# Varying a minibinder against a flavin reductase-like protein

Target, a flavin reductase-like domain-containing protein from Caulobacterales: MADGTAAASELPGDACEVVRLWPPVDEIAFRDGLAKLASGVAVVACWTPDGPRGLLVSSVTGLSSDPPRILFCVRKAAAAHGALLAAEAVSLSILADGDGLEAERFSRSDLAPERFGPESWTLEPLSPPDYREALVSLSGPVCCRIDAATHTIFILDVSGARARQGDPLVYFERGFRNLA

Starting binder, 74 residues: SEAAMRELLKTPFFREVYREFLRRAREALREDAEDAAITYDEYLEIAREIAGGEVDVDANEEGLENLYYDLVLR

The two are predicted to dock like this:
């Protein structure tokens, strides 16, 4: 049913009427396309009263340098989502090409008991859990949480950072990959 | 194998598993987010239900694992 769409042609891209002219793409077609967006992967982690919690994310991007900010996106359906909503501070541990097992541990719920082993993680109460072998470790308070329907966008004010030499673990075309 | 991973969702079995996972995740969000997480074991149960004995789930385990990552990372 075409109502006022012709009357709004002067300002394309405006308002809810434009949304009706731009239906969402088929989800499978979108996911097939999204698989071609190469990304790093990171473990985001925080404390709860019952211990450390975390998950692997691939929806991560630097936001700005001044102030130093990075964002990441977490599915609301993820087990760690509630913990991250409640957390004051978060760590973000970017994984290196040798970290395939850590990536599995933090992406598969059945492997949750293997997470945060003290041989690999620094577990001090005044800082978020920190992966010692991270390619890059970023940490700080969450400054914003933005409700994005199926996900929450978290913006991290970065107050701690370290990096080491090495190559990243890459997520591309539905698999973990190393740089060539 | 990499070509197979690239084209997982062109296979009807994987497409049905994918869609059912997302349907259940969306339904769980509408009802109660704290119990919304679909575990890997529950995901494999979804796959077995859809396979119905016609698709060998064990022979497709690598594909199912990679599909799970796509579902939970994105």
């Amino acid at each position: 049913m075409a109502d006022g769409t012709a009357a709004a042609s002067e300002l394309p891209g405006d308002a809810c009427e434009v949304v009706r002219l731009w239906p969402p793409v088929d989800e499978i077609a979108f996911r097939d396309g999204l698989a071609k967006l190469a990304s790093g992967v990171a473990v985001v982690a925080c404390w709860t009263p019952d211990g450390p919690r975390g998950l692997l994310v691939s929806s991560v991007t630097g936001l700005s340098s001044d102030p130093p900010r990075i964002l990441f996106c977490v599915r609301k359906a993820a087990a760690a989502h509630g913990a991250l909503l409640a957390a004051e501070a978060v760590s973000l541990s970017i994984l290196a090409d040798g970290d395939g097992l850590e990536a599995e541990r933090f992406s598969r719920s059945d492997l949750a008991p293997e997470r945060f082993g003290p041989e690999s993680w620094t577990l001090e109460p005044l800082s978020p859990p920190d992966y010692r072998e991270a390619l890059v470790s970023l940490s700080g308070p969450v400054c914003c949480r933005i409700d994005a329907a199926t996900h929450t966008i978290f913006i991290l004010d970065v107050s701690g950072a370290r990096a080491r030499q090495g190559d990243p673990l890459v997520y591309f075309e539905r698999g973990f990959r190393n740089l060539a | 194998s990499e070509a197979a991973m690239r084209e997982l969702l062109k296979t009807p079995f994987f497409r049905e598993v994918y869609r059912e996972f997302l349907r259940r995740a969306r339904e769980a969000l509408r009802e109660d987010a704290e119990d919304a997480a679909i575990t890997y074991d529950e995901y494999l149960e979804i796959a077995r239900e859809i396979a119905g004995g016609e698709v060998d789930v064990d022979a497709n385990e690598e594909g199912l694992e990679n599909l799970y990552y796509d579902l939970v990372l994105r």

The target site combined a hydrophobic patch (Leu56, Val57, Tyr171 and Phe176) with several arginines, including Arg31, Arg75, Arg108 and Arg174. The binder's fourth helix lay against the patch. Its second helix met the target helix bearing Glu27, Ile28 and Arg31, and the binder loop that followed reached target Ala77 and Ala79.

All structures and binding outcomes here were computed, not measured. Each round mutated the baseline, meaning the best design up to that point, and only improvements were carried forward.

## Round 1: Leu73Tyr

Versus the baseline, Leu73Tyr was predicted to bind far worse. Leu73, in the binder's fourth helix, had rested against target Leu56, Val57, Tyr171 and Phe176, with a backbone hydrogen bond to Ser58. The tyrosine variant could not be placed reliably on the target, perhaps because the large ring did not fit the patch. Leucine stayed.

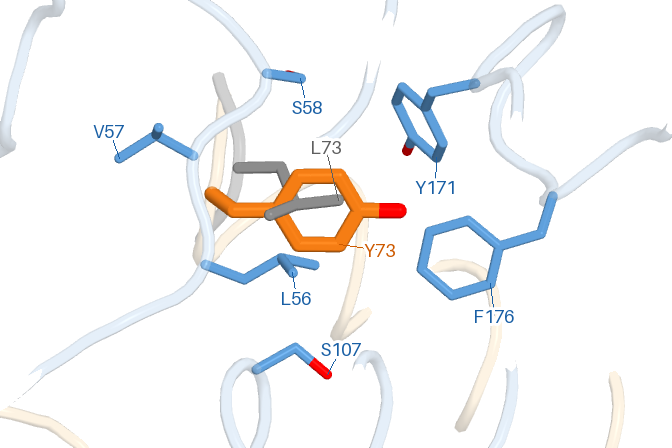
Leu73Tyr, with the old side chain in gray, the new one in orange and target residues including Leu56, Val57, Tyr171 and Phe176 in blue. The close-ups each come from a single predicted structure, whose polar contacts are dashed; the text follows the consensus of the predictions, so the two can differ.

## Round 2: Leu29Val and Arg74Ser

With Leu29Val and Arg74Ser in place, the binder was expected to hold the target as before. In the second helix, valine touched target Lys76 and Ala77 just as leucine had. At the binder's C-terminus, serine gave up arginine's contacts with target Leu34, Leu37 and Tyr171 but hydrogen-bonded to Arg31, which may have compensated. Neither mutation was kept.

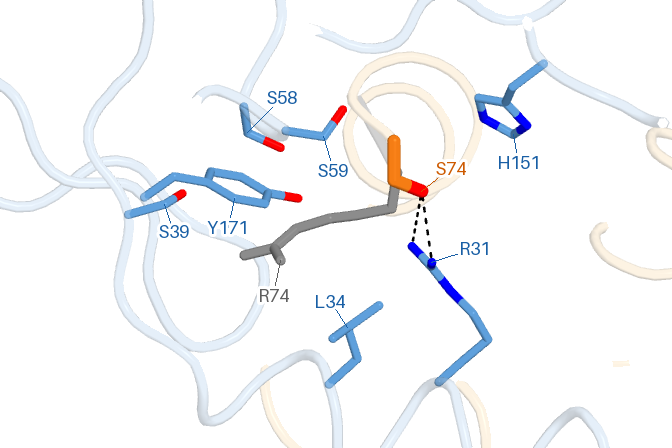
Arg74Ser among target residues including Arg31, Leu34, His151 and Tyr171.

## Round 3: Glu2Ala and Glu65Lys

The Glu2Ala and Glu65Lys variant was compared with the baseline, and its computed binding was equivalent. Alanine in the first helix lost a salt bridge to target Arg177 and lay against Glu173 instead. Lysine in the fourth helix only grazed target Glu104 and Arg108. Glutamate had been close to the former and paired with the latter, so a repulsion and an attraction may have disappeared together. The baseline stood.

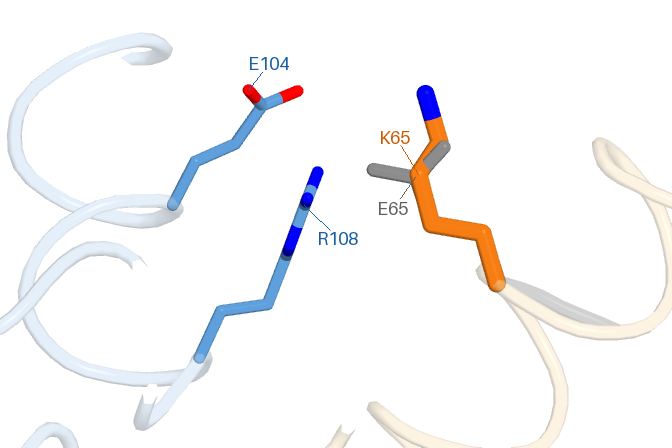
Glu65Lys beside target Glu104 and Arg108.

## Round 4: Tyr18Glu

Tyr18Glu greatly strengthened the predicted interaction. The tyrosine, in the second helix, had leaned on target Ile28 and Arg31 and hydrogen-bonded to that arginine. Glutamate kept the Ile28 contact and formed salt bridges with target Arg31 and Arg174. A carboxylate probably suited these neighboring positive charges better than a neutral ring did. Nearby, binder Arg15 gained a salt bridge to target Asp32. This variant became the baseline.

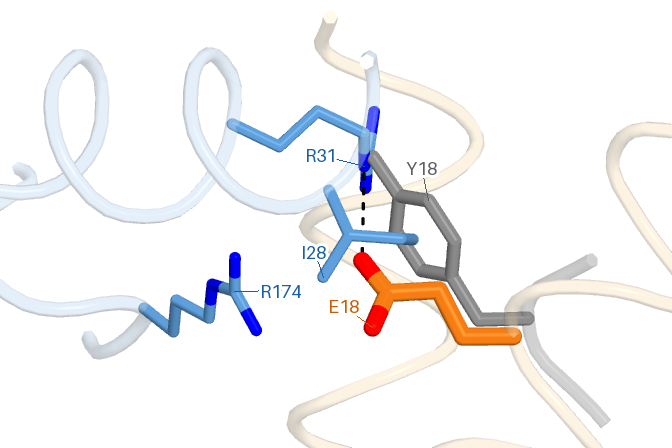
Tyr18Glu with target Ile28, Arg31 and Arg174.

## Round 5: Tyr69Asn

In the Tyr69Asn mutant, modelled binding was preserved. The tyrosine, in the fourth helix, had packed against target Ser107, Arg108 and Phe176, whereas asparagine hydrogen-bonded to Glu104 and Ser107. Polar contacts apparently made up for the lost packing, suggesting that the ring was dispensable. The mutation was not carried forward.

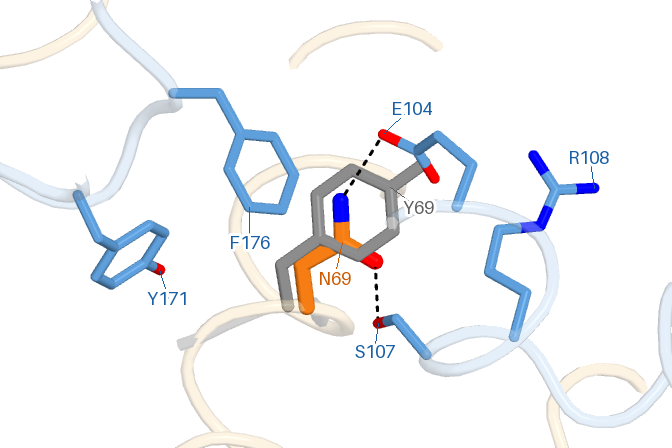
Tyr69Asn near target Glu104, Ser107, Arg108 and Phe176.

## Round 6: Arg6His and Ala37Glu

Next to the baseline, the variant with Arg6His and Ala37Glu was predicted to bind better. Arg6, in the binder's first helix, had sat near the likewise positive target Lys36. Histidine removed that pairing, still touched target Glu173 and hydrogen-bonded to Arg174.

In the binder loop, Glu37 preserved alanine's backbone hydrogen bond with target Ala77 and added a bond to the backbone of Ala79, which a methyl side chain cannot make. Either mutation could have supplied the gain, and both entered the baseline.

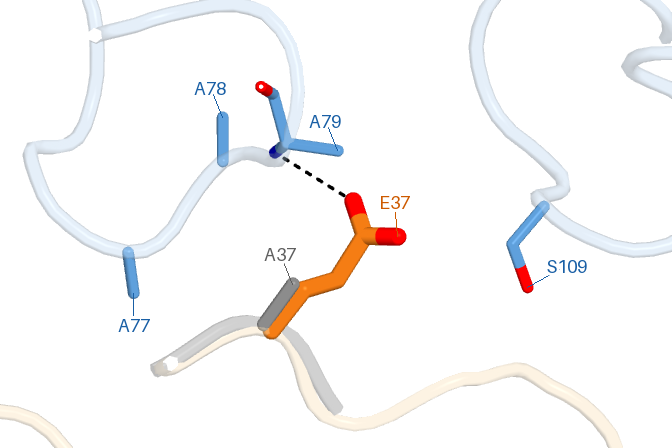
Ala37Glu alongside target Ala77, Ala78, Ala79 and Ser109.

## Round 7: Arg15Met and Leu22Tyr

Against the baseline, Arg15Met with Leu22Tyr gave far worse predicted binding. Both lay in the second helix. Methionine lost the salt bridge to target Asp32 and only brushed Ile28, while tyrosine extended leucine's contact with target Glu27 to Arg31. The missing charge pair was a plausible cause, though the bulkier ring could also have contributed. Both were discarded.

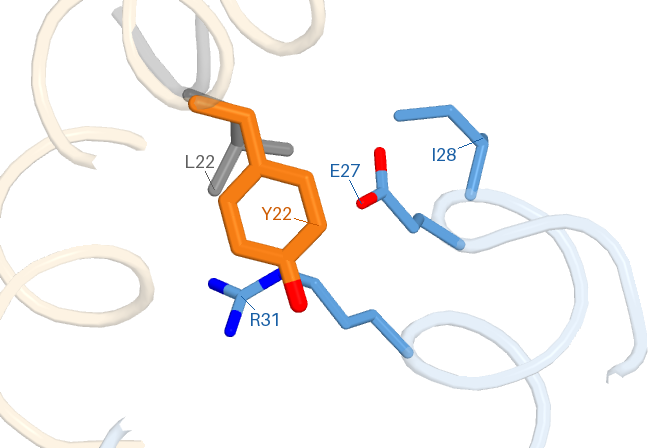
Leu22Tyr with target Glu27, Ile28 and Arg31.

## Round 8: Glu37Arg and Leu73Gln

Once Glu37Arg and Leu73Gln were introduced, the binder was expected to hold the target much more loosely. Arginine lay against target Ala78 and Ala79 without glutamate's hydrogen bonds to that loop. Glutamine hydrogen-bonded to target Ser58 but lost leucine's packing across the hydrophobic patch. An amide is generally a poor partner for nonpolar surface, although the separate costs of these mutations were unknown. Neither was retained.

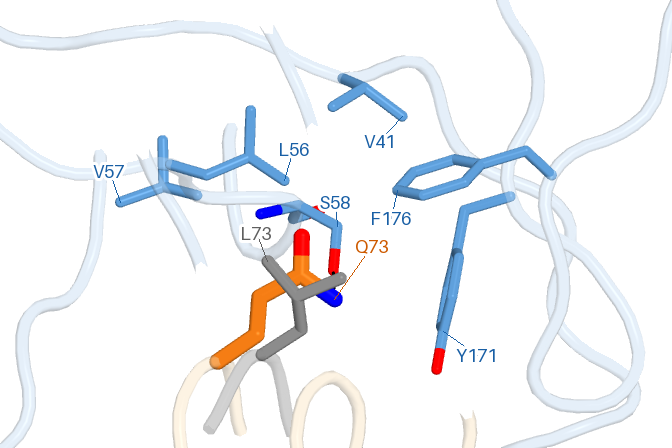
Leu73Gln amid target Val41, Leu56, Val57, Ser58, Tyr171 and Phe176.

## Round 9: Arg15Tyr and Asp70Gln

When the Arg15Tyr and Asp70Gln variant was weighed against the baseline, its computed binding was far worse. Tyrosine still touched target Ile28 but replaced the salt bridge to Asp32 with a hydrogen bond. In the fourth helix, glutamine remained in contact with target Arg31 and Arg174 without aspartate's salt bridges to them. Both mutations removed a charge and changed the side chain's shape, so neither could be singled out. The baseline was unchanged.

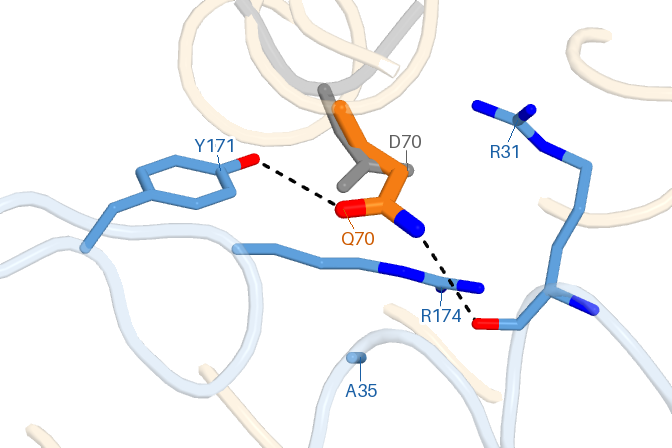
Asp70Gln with target Arg31, Ala35, Tyr171 and Arg174.

## Round 10: Leu29Tyr and Asp70Gly

Together, Leu29Tyr and Asp70Gly weakened the modelled interaction. Where leucine had touched target Lys76, tyrosine reached Ala149 and Thr150. Glycine made only backbone hydrogen bonds, to target Arg31 and Tyr171, and lost contact with Arg174. Glycine also tends to destabilize helices, so the missing side chain, added flexibility or the redirected residue 29 could each have mattered. The pair was dropped.

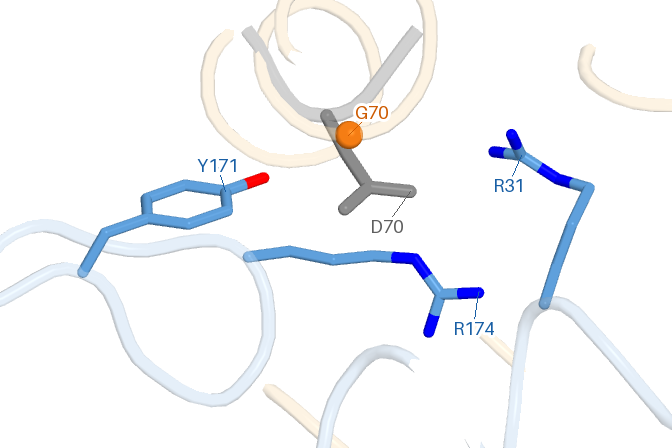
Asp70Gly near target Arg31, Tyr171 and Arg174.

## Round 11: Asp70Ser

For the Asp70Ser mutant, predicted binding was about the same. Serine lost aspartate's salt bridges, yet it hydrogen-bonded to target Arg31 and still rested on Arg174. A negative charge at binder position 70 therefore seemed optional, and its removal alone was unlikely to explain the previous two rounds. Aspartate remained in the baseline.

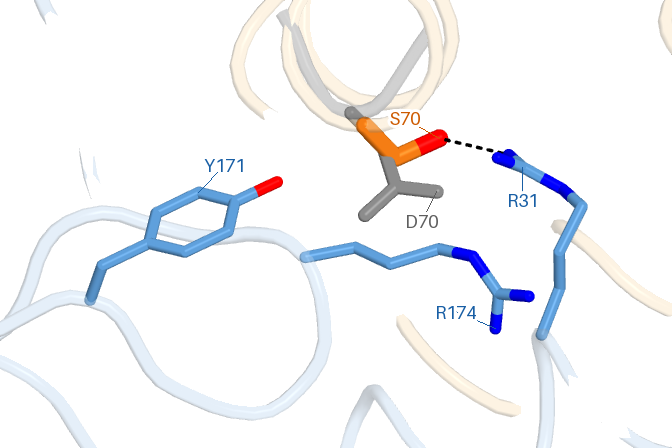
Asp70Ser beside target Arg31, Tyr171 and Arg174.

## Round 12: Leu22Met

Next to the baseline, Leu22Met was predicted to bind about equally well. Leucine had touched target Glu27, and the longer, flexible methionine also reached Ile28 and Arg31. The wider contact brought no evident benefit, a reminder that touching more residues need not improve an interface. Leucine was kept.

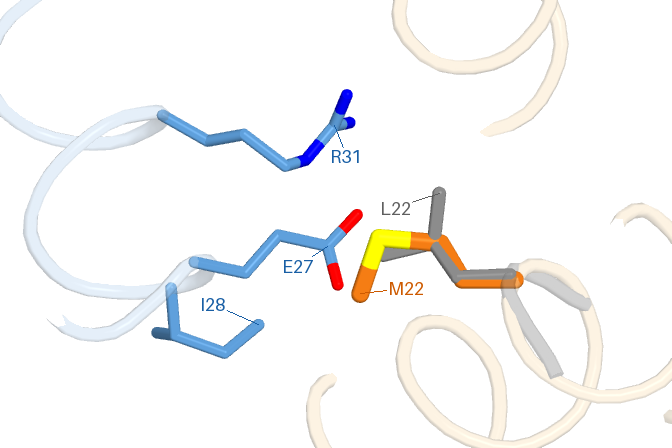
Leu22Met alongside target Glu27, Ile28 and Arg31.

## Round 13: Phe21Asp and Ala36Trp

Relative to the baseline, Phe21Asp with Ala36Trp was computed to bind far worse. Phe21, in the binder's second helix, had only skimmed target Arg75, and aspartate made no lasting contact. In the loop, tryptophan made a backbone hydrogen bond with target Ala77 where alanine had packed. These modest changes did not explain so large a drop. Replacing a hydrophobic ring with a charge may have disturbed the binder's own fold. Both mutations were set aside.

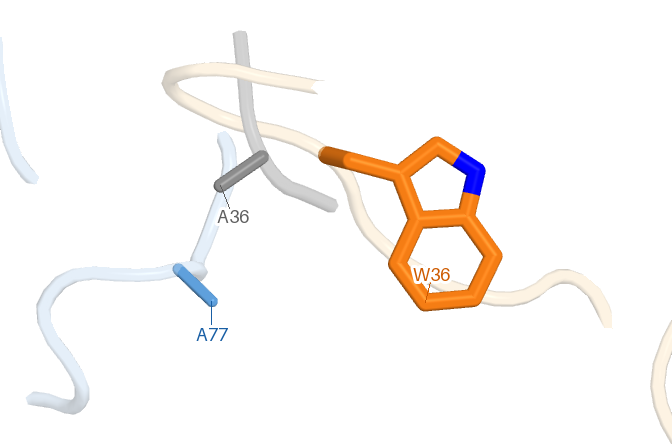
Ala36Trp next to target Ala77.

## Round 14: Ala25Glu and Tyr69Ile

With Ala25Glu and Tyr69Ile installed, the binder was expected to grip the target more tightly. Ala25, in the binder's second helix, had made no consistent contact, whereas glutamate formed a salt bridge with target Arg75 and touched Ala77. Isoleucine kept tyrosine's packing against target Ser107 and Phe176 but not Arg108, and binder Tyr68 gained a hydrogen bond to target Ser109. The new charge pair offered a reasonable explanation, though it was not tested alone. Both mutations joined the baseline.

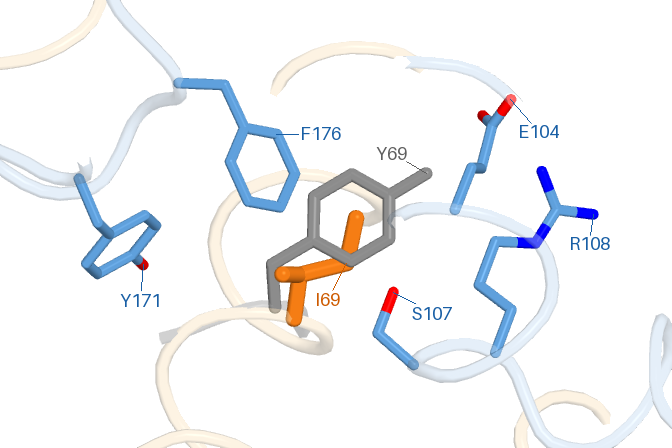
Tyr69Ile among target residues including Ser107, Arg108 and Phe176.

## Round 15: Val72Asn

The Val72Asn variant was assessed against the baseline, and its predicted binding was far worse. The valine, in the fourth helix, had nestled against target Arg75 and Ser107, with a backbone hydrogen bond to Arg75. The variant yielded no trustworthy bound arrangement, so its contacts were unknown. A polar amide may have been unable to replace valine's compact nonpolar packing. Valine stayed.

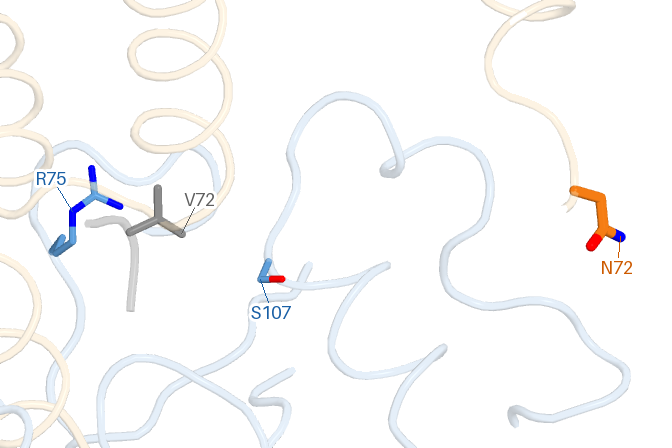
Val72Asn with target Arg75 and Ser107, the variant overlaid on the earlier design's pose.

## Round 16: Arg26Lys and Leu73Met

Arg26Lys with Leu73Met sharply weakened the computed interaction. Arg26, in the binder's second helix, had formed a salt bridge with target Glu27, and binder Leu73 had sat on the hydrophobic patch. Although both mutations were conservative, the variant's position on the target was uncertain. A need for leucine's branched shape would fit all the variants at position 73, but a cost from lysine could not be excluded. Neither was adopted.

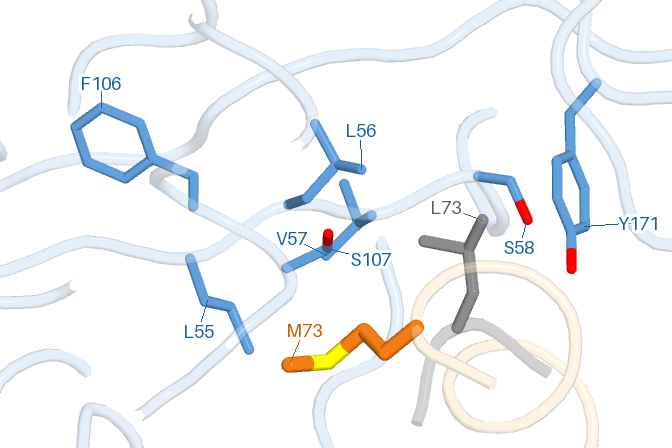
Leu73Met among target residues including Leu56, Val57, Ser58 and Tyr171.

## Round 17: Glu25Arg and Val72Asn

In the Glu25Arg and Val72Asn mutant, modelled binding was greatly diminished. The binder shifted, and neither new residue held a stable contact with the target. The salt bridge to target Arg75 vanished, as did valine's packing against Arg75 and Ser107. Charge reversal may have added repulsion, but Val72Asn had already caused a large predicted loss by itself. The baseline stood.

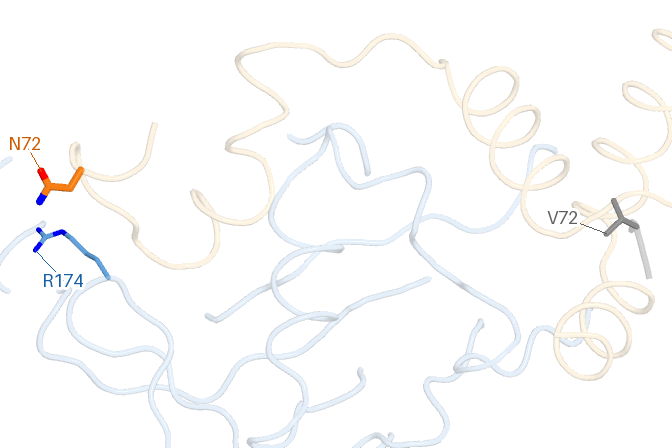
Val72Asn with target Arg174, the old binder overlaid on the new pose.

## The resulting design

The best design overall came from round 14 and carried Arg6His, Tyr18Glu, Ala25Glu, Ala37Glu and Tyr69Ile. It was predicted to bind far better than the start, and its interface was modelled with confidence.

Final sequence: SEAAMHELLKTPFFREVEREFLRREREALREDAEDAEITYDEYLEIAREIAGGEVDVDANEEGLENLYIDLVLR

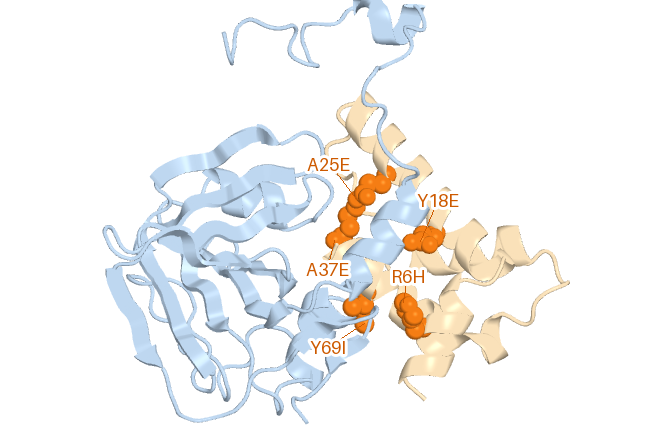
The whole final complex, with the target in pale blue, the binder in pale orange and side chains that differ from the start as orange spheres.

## What this target wants from a binder

The predictions favored acidic side chains within reach of the target's arginines. The clearest case was binder Glu18, facing target Arg31 and Arg174. Binder Glu25 at target Arg75 was favored jointly with Ile69, and binder Glu37 at the target's Ala77 to Ala79 loop jointly with His6. Not every salt bridge appeared necessary, since serine served about as well as aspartate at binder position 70.

They also favored well-fitted aliphatic residues at the end of the fourth helix: valine at 72 against target Arg75 and Ser107, and leucine at 73 on the hydrophobic patch. Binder position 69 was more permissive, accepting asparagine as well, and position 22 tolerated methionine.

The clearest things to avoid were tyrosine at binder position 73 and asparagine at 72, each sufficient for a large predicted loss. Paired mutations gave less specific warnings against other replacements of binder Leu73, against giving up binder Arg15 or Phe21, against arginine at 25 or 37, and against glycine or glutamine at 70.